# Side-chain swaps in a minibinder against a tail terminator

The target is the tail terminator from Mementomorivirus.

Target sequence: MTTRPITLEHADLGRLVSTLVVIDGVEAVPVNAYTIRPLADLNAEGWAEPSDAPEPEADGVRYPDVDVTLTGIDSHPFAIIKAVSDGLRAAGVGARERDEFRDEALGGDYDNVIQTAMRWVNVS

Starting binder sequence: SPSSSKNKVVVAEVYERGGNIIFMIITKVGVVFRETMSPKMLKELIEYYEEKYGKPAKSAADLILFLPEMWRKELEDKGVDFDKFMKSLRKLLQ

Structure prediction before any mutation:
């Protein structure tokens, strides 16, 4: 079974954070403890993954002049955290802020590491 | 001297607080290393240790030694003489 994290947004109904699963070749998303709905049906109702359109966080990236390349490095979450922290350090970001980054990144799962990195620096 | 006090480890521990795991290393001058992580990230740390050393961590002491190696520059920014600090830490954890 192939799975990945998914976030869906709806203009009127808010946000759904869940898991994309493939069941018999059909992409579906659990929407609560009892119900799994096809992704296509959710899309038709106005739910969509955040698009390539600018995110408010893209304009609000905390240190947008700090560039960290994650492609081609060890994808282990501690390697990612180290790379971002080193990038912040190289740009002159202080120890208090680097500690804040590490606490934020370490507070959840692997997906949280990626999301935190993207909120703090310009990731490629 | 005050600089040698920064390298003299008096506490090195891992404990749970609020659903998170906290690694804490204290010298005579105070806390010089603290890392807080979720249980999921603790699992990732254990796996990262095994990837780096080719063998499983034998105890919490292995992880307590591993984390400062990863963050050497951060400790040196605080005025820690890393080699003396690690020697003191290893002695404490014997």
């Amino acid at each position: 079974m192939t799975t990945r994290p998914i976030t869906l947004e709806h203009a009127d109904l808010g946000r759904l954070v869940s898991t994309l699963v493939v069941i018999d070749g059909v992409e579906a998303v659990p929407v609560n403890a009892y119900t799994i709905r096809p992704l296509a049906d959710l899309n038709a109702e106005g739910w969509a993954e955040p698009s390539d359109a600018p995110e408010p966080e893209a304009d609000g990236v905390r240190y947008p002049d700090v560039d960290v390349t994650l492609t081609g490095i060890d994808s282990h979450p501690f390697a990612i955290i180290k790379a971002v922290s080193d990038g912040l350090r190289a740009a002159g970001v202080g120890a208090r802020e680097r500690d804040e980054f590490r606490d934020e990144a370490l507070g959840g799962d692997y997906d949280n590491v990626i999301q935190t990195a993207m909120r703090w620096v310009n990731v490629s | 001297s005050p600089s040698s006090s920064k390298n003299k480890v008096v506490v090195a521990e891992v404990y749970e607080r609020g659903g998170n795991i906290i690694f804490m290393i204290i010298t005579k001058v105070g806390v010089v290393f603290r890392e807080t992580m979720s249980p999921k990230m603790l699992k990732e740390l254990i796996e990262y240790y095994e990837e780096k050393y080719g063998k499983p961590a034998k105890s919490a002491a292995d992880l307590i030694l591993f984390l400062p190696e990863m963050w050497r520059k951060e400790l040196e920014d605080k005025g820690v003489d890393f080699d003396k600090f690690m020697k003191s830490l290893r002695k404490l954890l014997q």

Every structure described here, and every gain, loss or tie, is a computational estimate rather than a measurement.

(1) Q: With the starting design as the baseline, what does R34->M/E51->K/E74->V do? A: It is predicted to weaken binding greatly. In the baseline, binder R34 on strand 3 forms a salt bridge with target D103, and E74 on helix 3 pairs with target R89 and R98. The swaps remove these charges, along with a likely repulsion between binder E51 and target D74. The candidate cannot be placed reliably on the target, so blaming the missing bridges is only an inference.

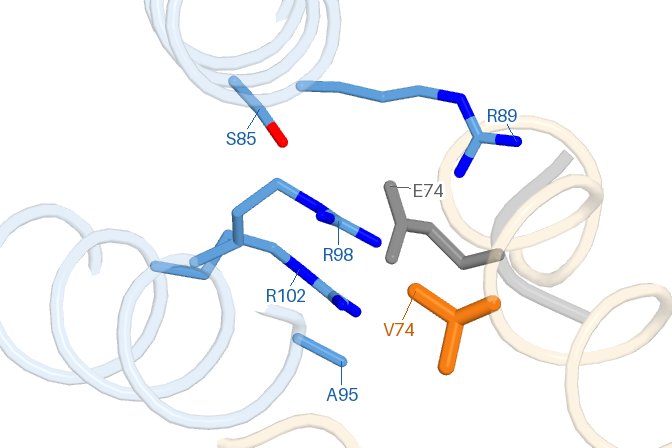
E74->V laid onto the earlier pose near target R89 and R98, with the old side chain gray, the new one orange and target residues blue. The close-ups each come from a single predicted structure, whose polar contacts are dashed; the discussion ignores those that don't recur across predictions.

(2) Q: How does E35->W/T36->F/M41->V fare? A: It comes out far behind in the prediction. Binder E35 on strand 3 pairs with target R102, its neighbor T36 only grazes the target, and M41 on helix 2 rests against target P77, F78, L106 and V113. No dependable pose emerges after the swaps. Two new rings may crowd the strand, and valine may lack methionine's reach.

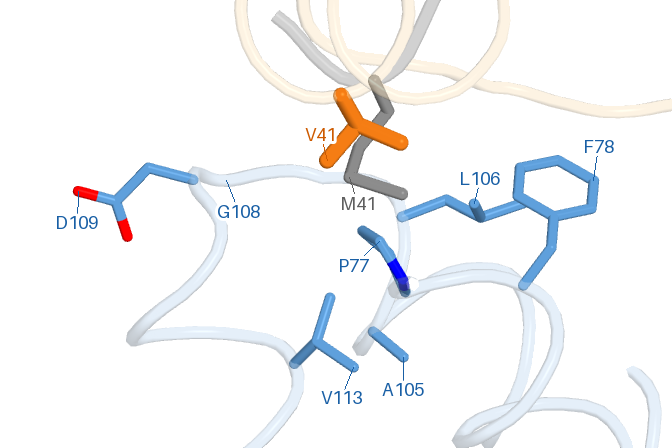
M41->V among target residues including P77, F78, L106 and V113.

(3) Q: What about E35->A/E51->F? A: The predicted effect is strongly negative. Alanine gives up the salt bridge to target R102 and hardly reaches L106, while the new phenylalanine on helix 2 meets target H76. The binder shifts, gaining some contacts, but its E44 loses a backbone hydrogen bond to target H76 and its W71 leaves target I81 and K82. The cost may lie in this wider rearrangement.

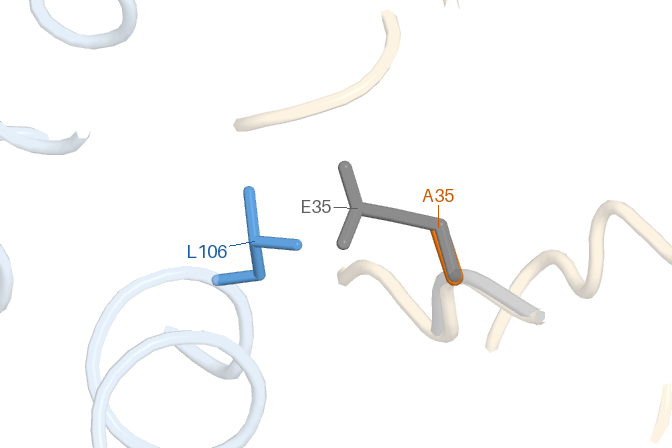
E35->A beside target L106, with the old binder laid onto the new pose.

(4) Q: What happens with M70->L/K73->N/E74->N, all on helix 3? A: This candidate is expected to be a stronger binder and becomes the baseline. Binder E74 bridges to target R89 and R98 but also sits near the negative D99. Neutral asparagine, which can both donate and accept hydrogen bonds, bonds to R98 and D99, plausibly easing that conflict. Binder N73 still lies against target R89, and L70 touches target F78 more lightly than methionine. The pose also shifts, bringing binder K78 onto target A95, so no single swap can claim the gain.

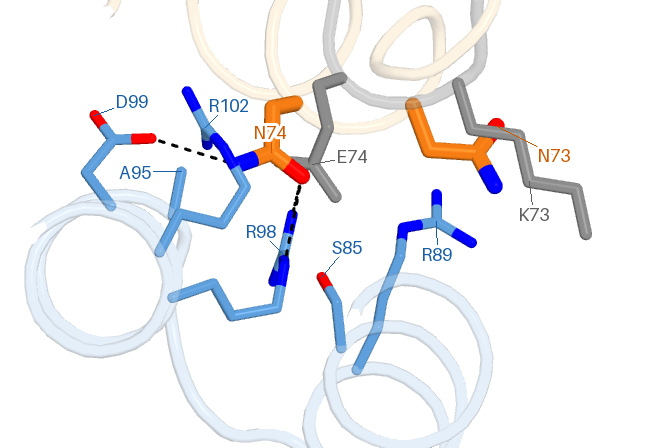
E74->N and K73->N with target residues including R89, R98 and D99.

(5) Q: How does F33->E/E35->S/W71->Y compare? A: It is expected to reduce affinity sharply. On strand 3, the salt bridge to target R102 passes from binder position 35 to 33, leaving serine only faint contact. Binder W71 spans target I81, K82, S85 and R102, whereas tyrosine keeps only R102. That lost packing could explain why a replacement bridge is not enough.

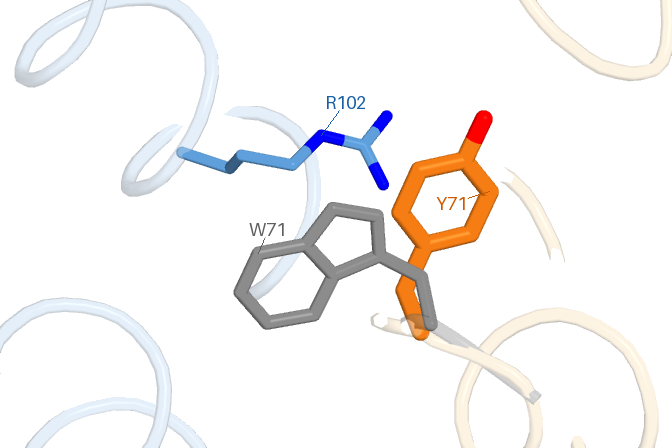
W71->Y beside target R102, with the old binder laid onto the new pose.

(6) Q: What is the effect of R34->P/K40->G/D77->L? A: The candidate falls far behind in the prediction, with no trustworthy pose. Binder R34 now only brushes target R102, but proline lacks a backbone NH and may distort the strand. Glycine removes the side chain that lies on target D109 and may loosen helix 2. Leucine cannot replace binder D77's salt bridges to target R89 and R98. Any of these could matter.

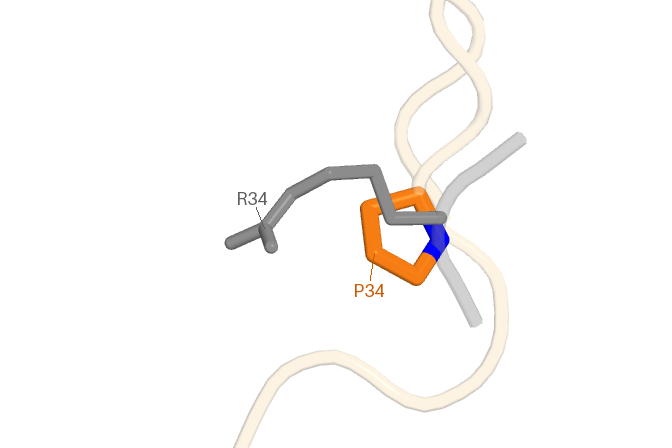
R34->P laid onto the earlier pose, with no target residue near enough to draw.

(7) Q: And M41->Q/E44->I, both on helix 2? A: Binding is predicted to weaken greatly. Binder M41 sits against target P77, L106, D109 and V113, a largely nonpolar patch that probably suits an amide poorly. Binder E44 hydrogen-bonds to target H76, which an isoleucine side chain cannot do. The candidate's placement is uncertain, and the two effects cannot be separated.

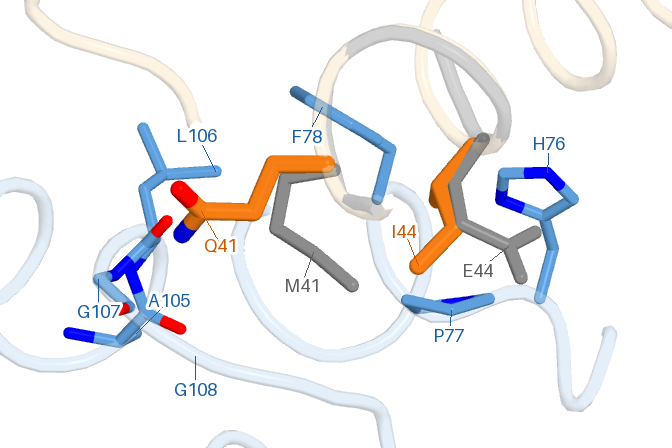
M41->Q and E44->I laid onto the earlier pose near target H76, P77, F78 and L106.

(8) Q: Where does M41->E/Y48->I/D77->E land? A: It is expected to be a much weaker binder, and no clear pose is found. Glutamate at 41 would bring a charge to the same nonpolar patch, and isoleucine removes the helix 2 ring that lies on target H76 and F78. Binder position 77 stays acidic, though a longer side chain might meet target R89 and R98 differently.

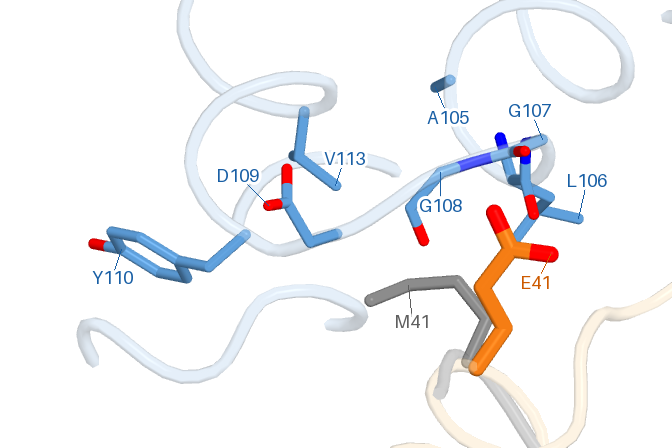
M41->E laid onto the earlier pose near target L106, D109 and V113.

(9) Q: What does E35->V/E51->K do? A: It comes out ahead in the prediction, and both swaps are carried forward. Binder E35 pairs with target R102 but lies near the acidic D103, while valine simply rests against R102. Binder K51 makes no lasting contact, yet it ends the like-charge encounter with target D74. Elsewhere, binder R34 gains a backbone hydrogen bond to target R102, and binder M37 and L70 settle onto target L106 and F78. Less repulsion and better packing appear to outweigh a lost salt bridge.

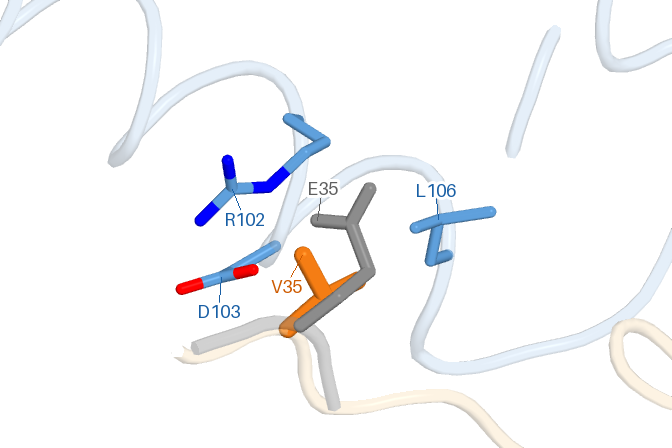
E35->V with target R102, D103 and L106.

(10) Q: How does V11->F/I22->V/W71->F fare? A: The predicted effect is neutral, so the baseline stays. Binder positions 11 and 22, on strands 1 and 2, have no stable contact with the target before or after. At 71, phenylalanine keeps target I81 and R102 but lets go of S85 as the pose shifts. The smaller nonpolar ring seems adequate here.

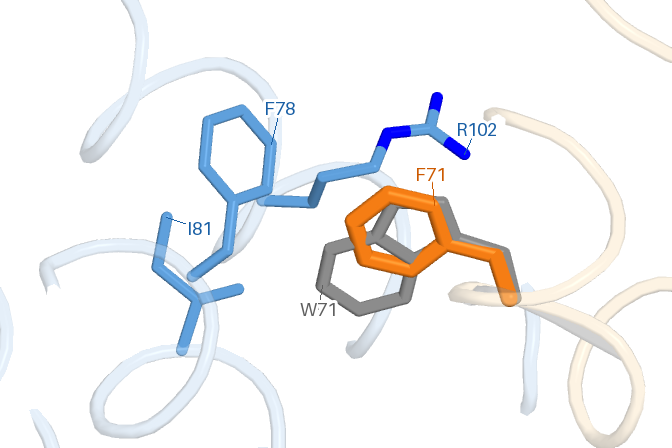
W71->F with target F78, I81 and R102, the old binder laid onto the new pose.

(11) Q: What follows from V35->Q/M37->R/K78->V? A: Predicted affinity drops steeply. On strand 3, binder V35 and M37 lie against target R102 and L106, while K78 on helix 3 touches target A95 and pairs with D99. The swaps make two nonpolar side chains polar and remove the partner for D99. These are plausible costs, though there is no reliable pose to check them against.

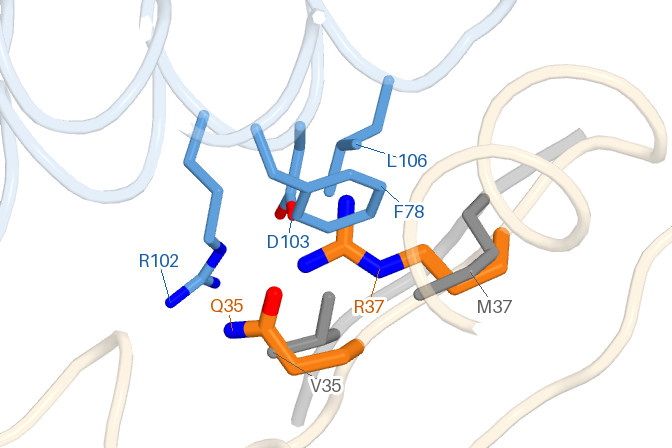
V35->Q and M37->R laid onto the earlier pose near target F78, R102, D103 and L106.

(12) Q: What about V35->Y/M41->K/W71->D? A: The predicted effect is heavily negative, and the binder finds no convincing position. Tyrosine adds bulk beside target R102, lysine brings a charge toward target L106 and V113, and aspartate replaces the ring covering target I81, S85 and R102. Burying charges is generally costly, which may explain the result.

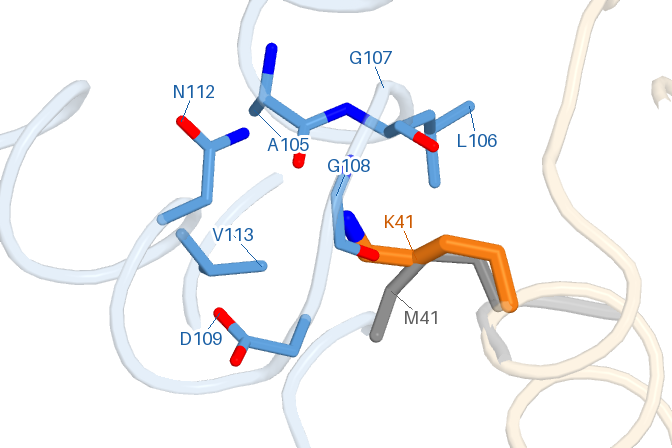
M41->K laid onto the earlier pose near target L106, D109 and V113.

(13) Q: How does K43->A/K51->R/W71->F compare? A: It is predicted to strengthen binding and becomes the baseline. Binder R51 forms a salt bridge with target D74 that lysine does not make, and F71 lies against target F78, I81 and R102, giving up S85. Binder E47 gains a hydrogen bond to target H76, while position 43 on helix 2 still has no steady contact. Since W71->F also appears in the neutral candidate 10, arginine is a tempting explanation, but it is never tested alone.

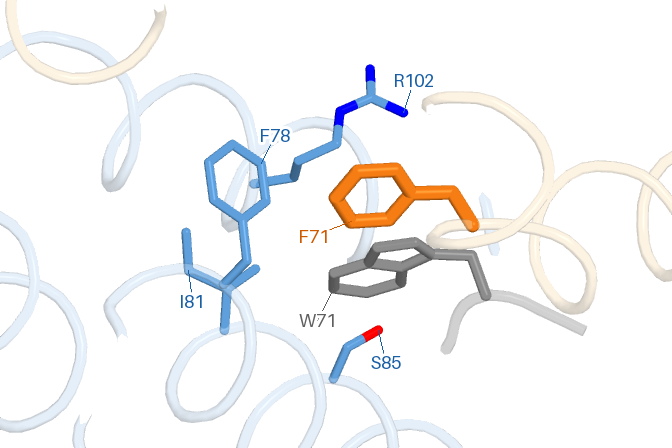
W71->F with target F78, I81, S85 and R102.

(14) Q: What happens with R17->E/E44->M/E47->D? A: The candidate draws level in the prediction and is not kept. Methionine at 44 loses one hydrogen bond to target H76 but retains the backbone bond and the packing against P77 and F78. Binder D47 still bonds to H76 despite a shifted pose, and position 17 on strand 1 stays out of the interface. The charge at 44 looks dispensable.

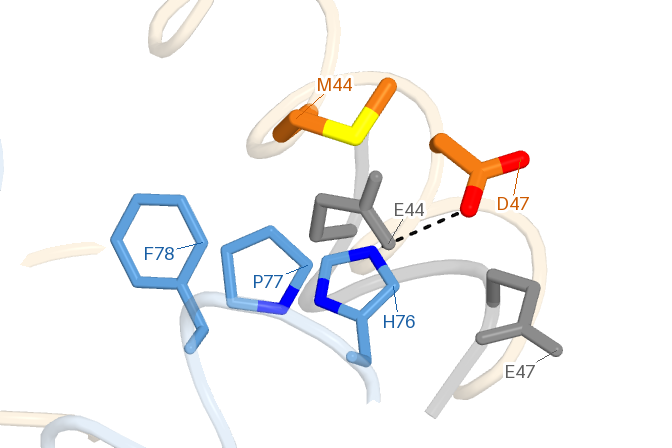
E44->M and E47->D with target H76, P77 and F78.

(15) Q: And M24->L/K40->E? A: Expected affinity is about the same, and the baseline holds. Binder position 24 on strand 2 has no lasting target contact either way. Position 40 leans on target D109 as lysine or as glutamate, which suggests that this contact depends little on charge.

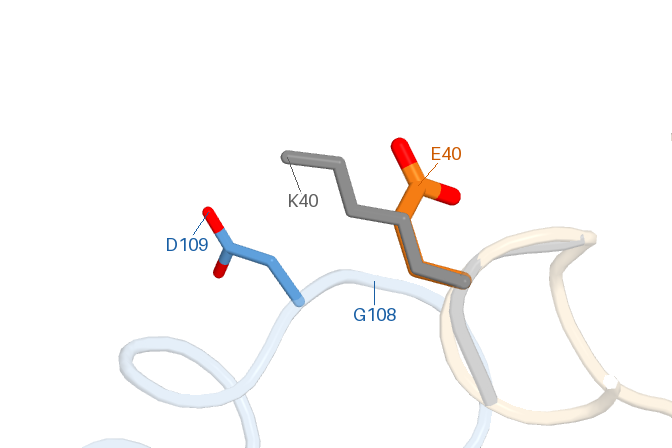
K40->E beside target G108 and D109.

(16) Q: What does K40->F/M41->Y/F71->L do? A: It is expected to reduce affinity greatly. Binder F40 adds contact with target Y110, and Y41 keeps methionine's partners while hydrogen-bonding to the target backbone at D109, Y110 and V113. However, binder S38 in the nearby loop loses a hydrogen bond to the backbone of target L106, and L71 keeps target R102 but not F78 or I81. The added contacts apparently fail to repay those losses.

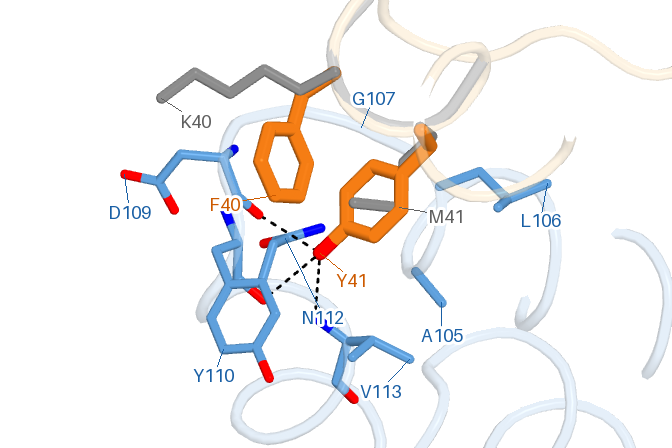
M41->Y and K40->F near target L106, D109, Y110 and V113, with the old binder laid onto the new pose.

(17) Q: Where does V31->T/E44->F/Y48->F land? A: It roughly ties in the prediction, leaving the baseline in place. Binder F44 keeps the backbone bond to target H76 and lies against H76, P77, F78 and Y110, though the side chain at 44 and binder E47 no longer hydrogen-bond to H76. Binder F48 covers target H76 and F78 as tyrosine does, so the hydroxyl seems optional. Loop position 31 remains without steady contact.

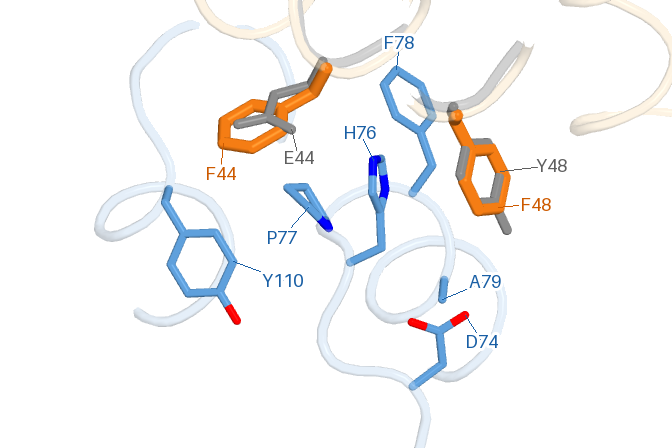
E44->F and Y48->F with target residues including H76, P77, F78 and Y110.

The best design overall is candidate 13, which comes out far ahead of the start in the prediction and has a confidently modelled interface. It carries E35->V/K43->A/E51->R/M70->L/W71->F/K73->N/E74->N.

Final binder sequence: SPSSSKNKVVVAEVYERGGNIIFMIITKVGVVFRVTMSPKMLAELIEYYERKYGKPAKSAADLILFLPELFRNNLEDKGVDFDKFMKSLRKLLQ

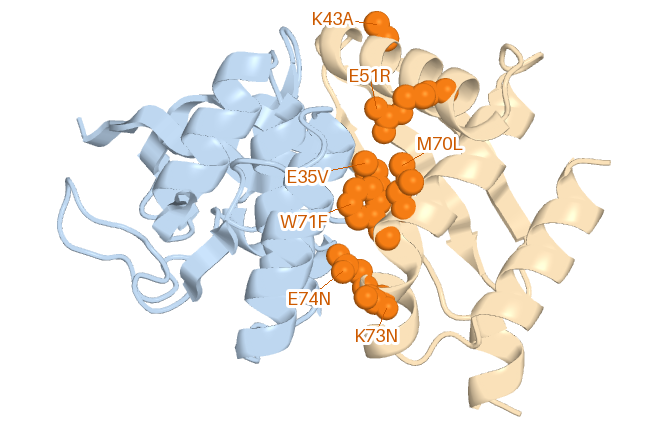
The whole final complex, with the target pale blue, the binder pale orange and side chains that differ from the start as orange spheres.

So what does this target want from a binder? Since the swaps always come in groups, preferences at single positions are inferences. At the center, the predictions favor nonpolar side chains: binder M41 on target P77, L106 and V113, binder M37 on target L106, and binder V35 against target R102. Position 71 does best with phenylalanine or tryptophan reaching target I81. Binder L45, L70 and an aromatic ring at 48 gather around target F78, while binder S38 hydrogen-bonds to the target backbone at L106 and G108.

Around that center, the predictions favor matching the local charge: arginine at binder 51 for target D74, aspartate at 77 for target R89 and R98, and lysine at 78 for target D99. Where opposite target charges sit together, as with R98 and D99 or R102 and D103, the favored designs use neutral residues, binder N74 and V35. Binder position 40 tolerates either charge, and 44 accepts glutamate, methionine or phenylalanine, each keeping the backbone bond to target H76.

The predictions argue against replacing binder M41, since every candidate that does so falls far behind. They also disfavor candidates with a charge at 37 or 71, leucine or tyrosine at 71, very small or aromatic residues at 35, or proline in strand 3.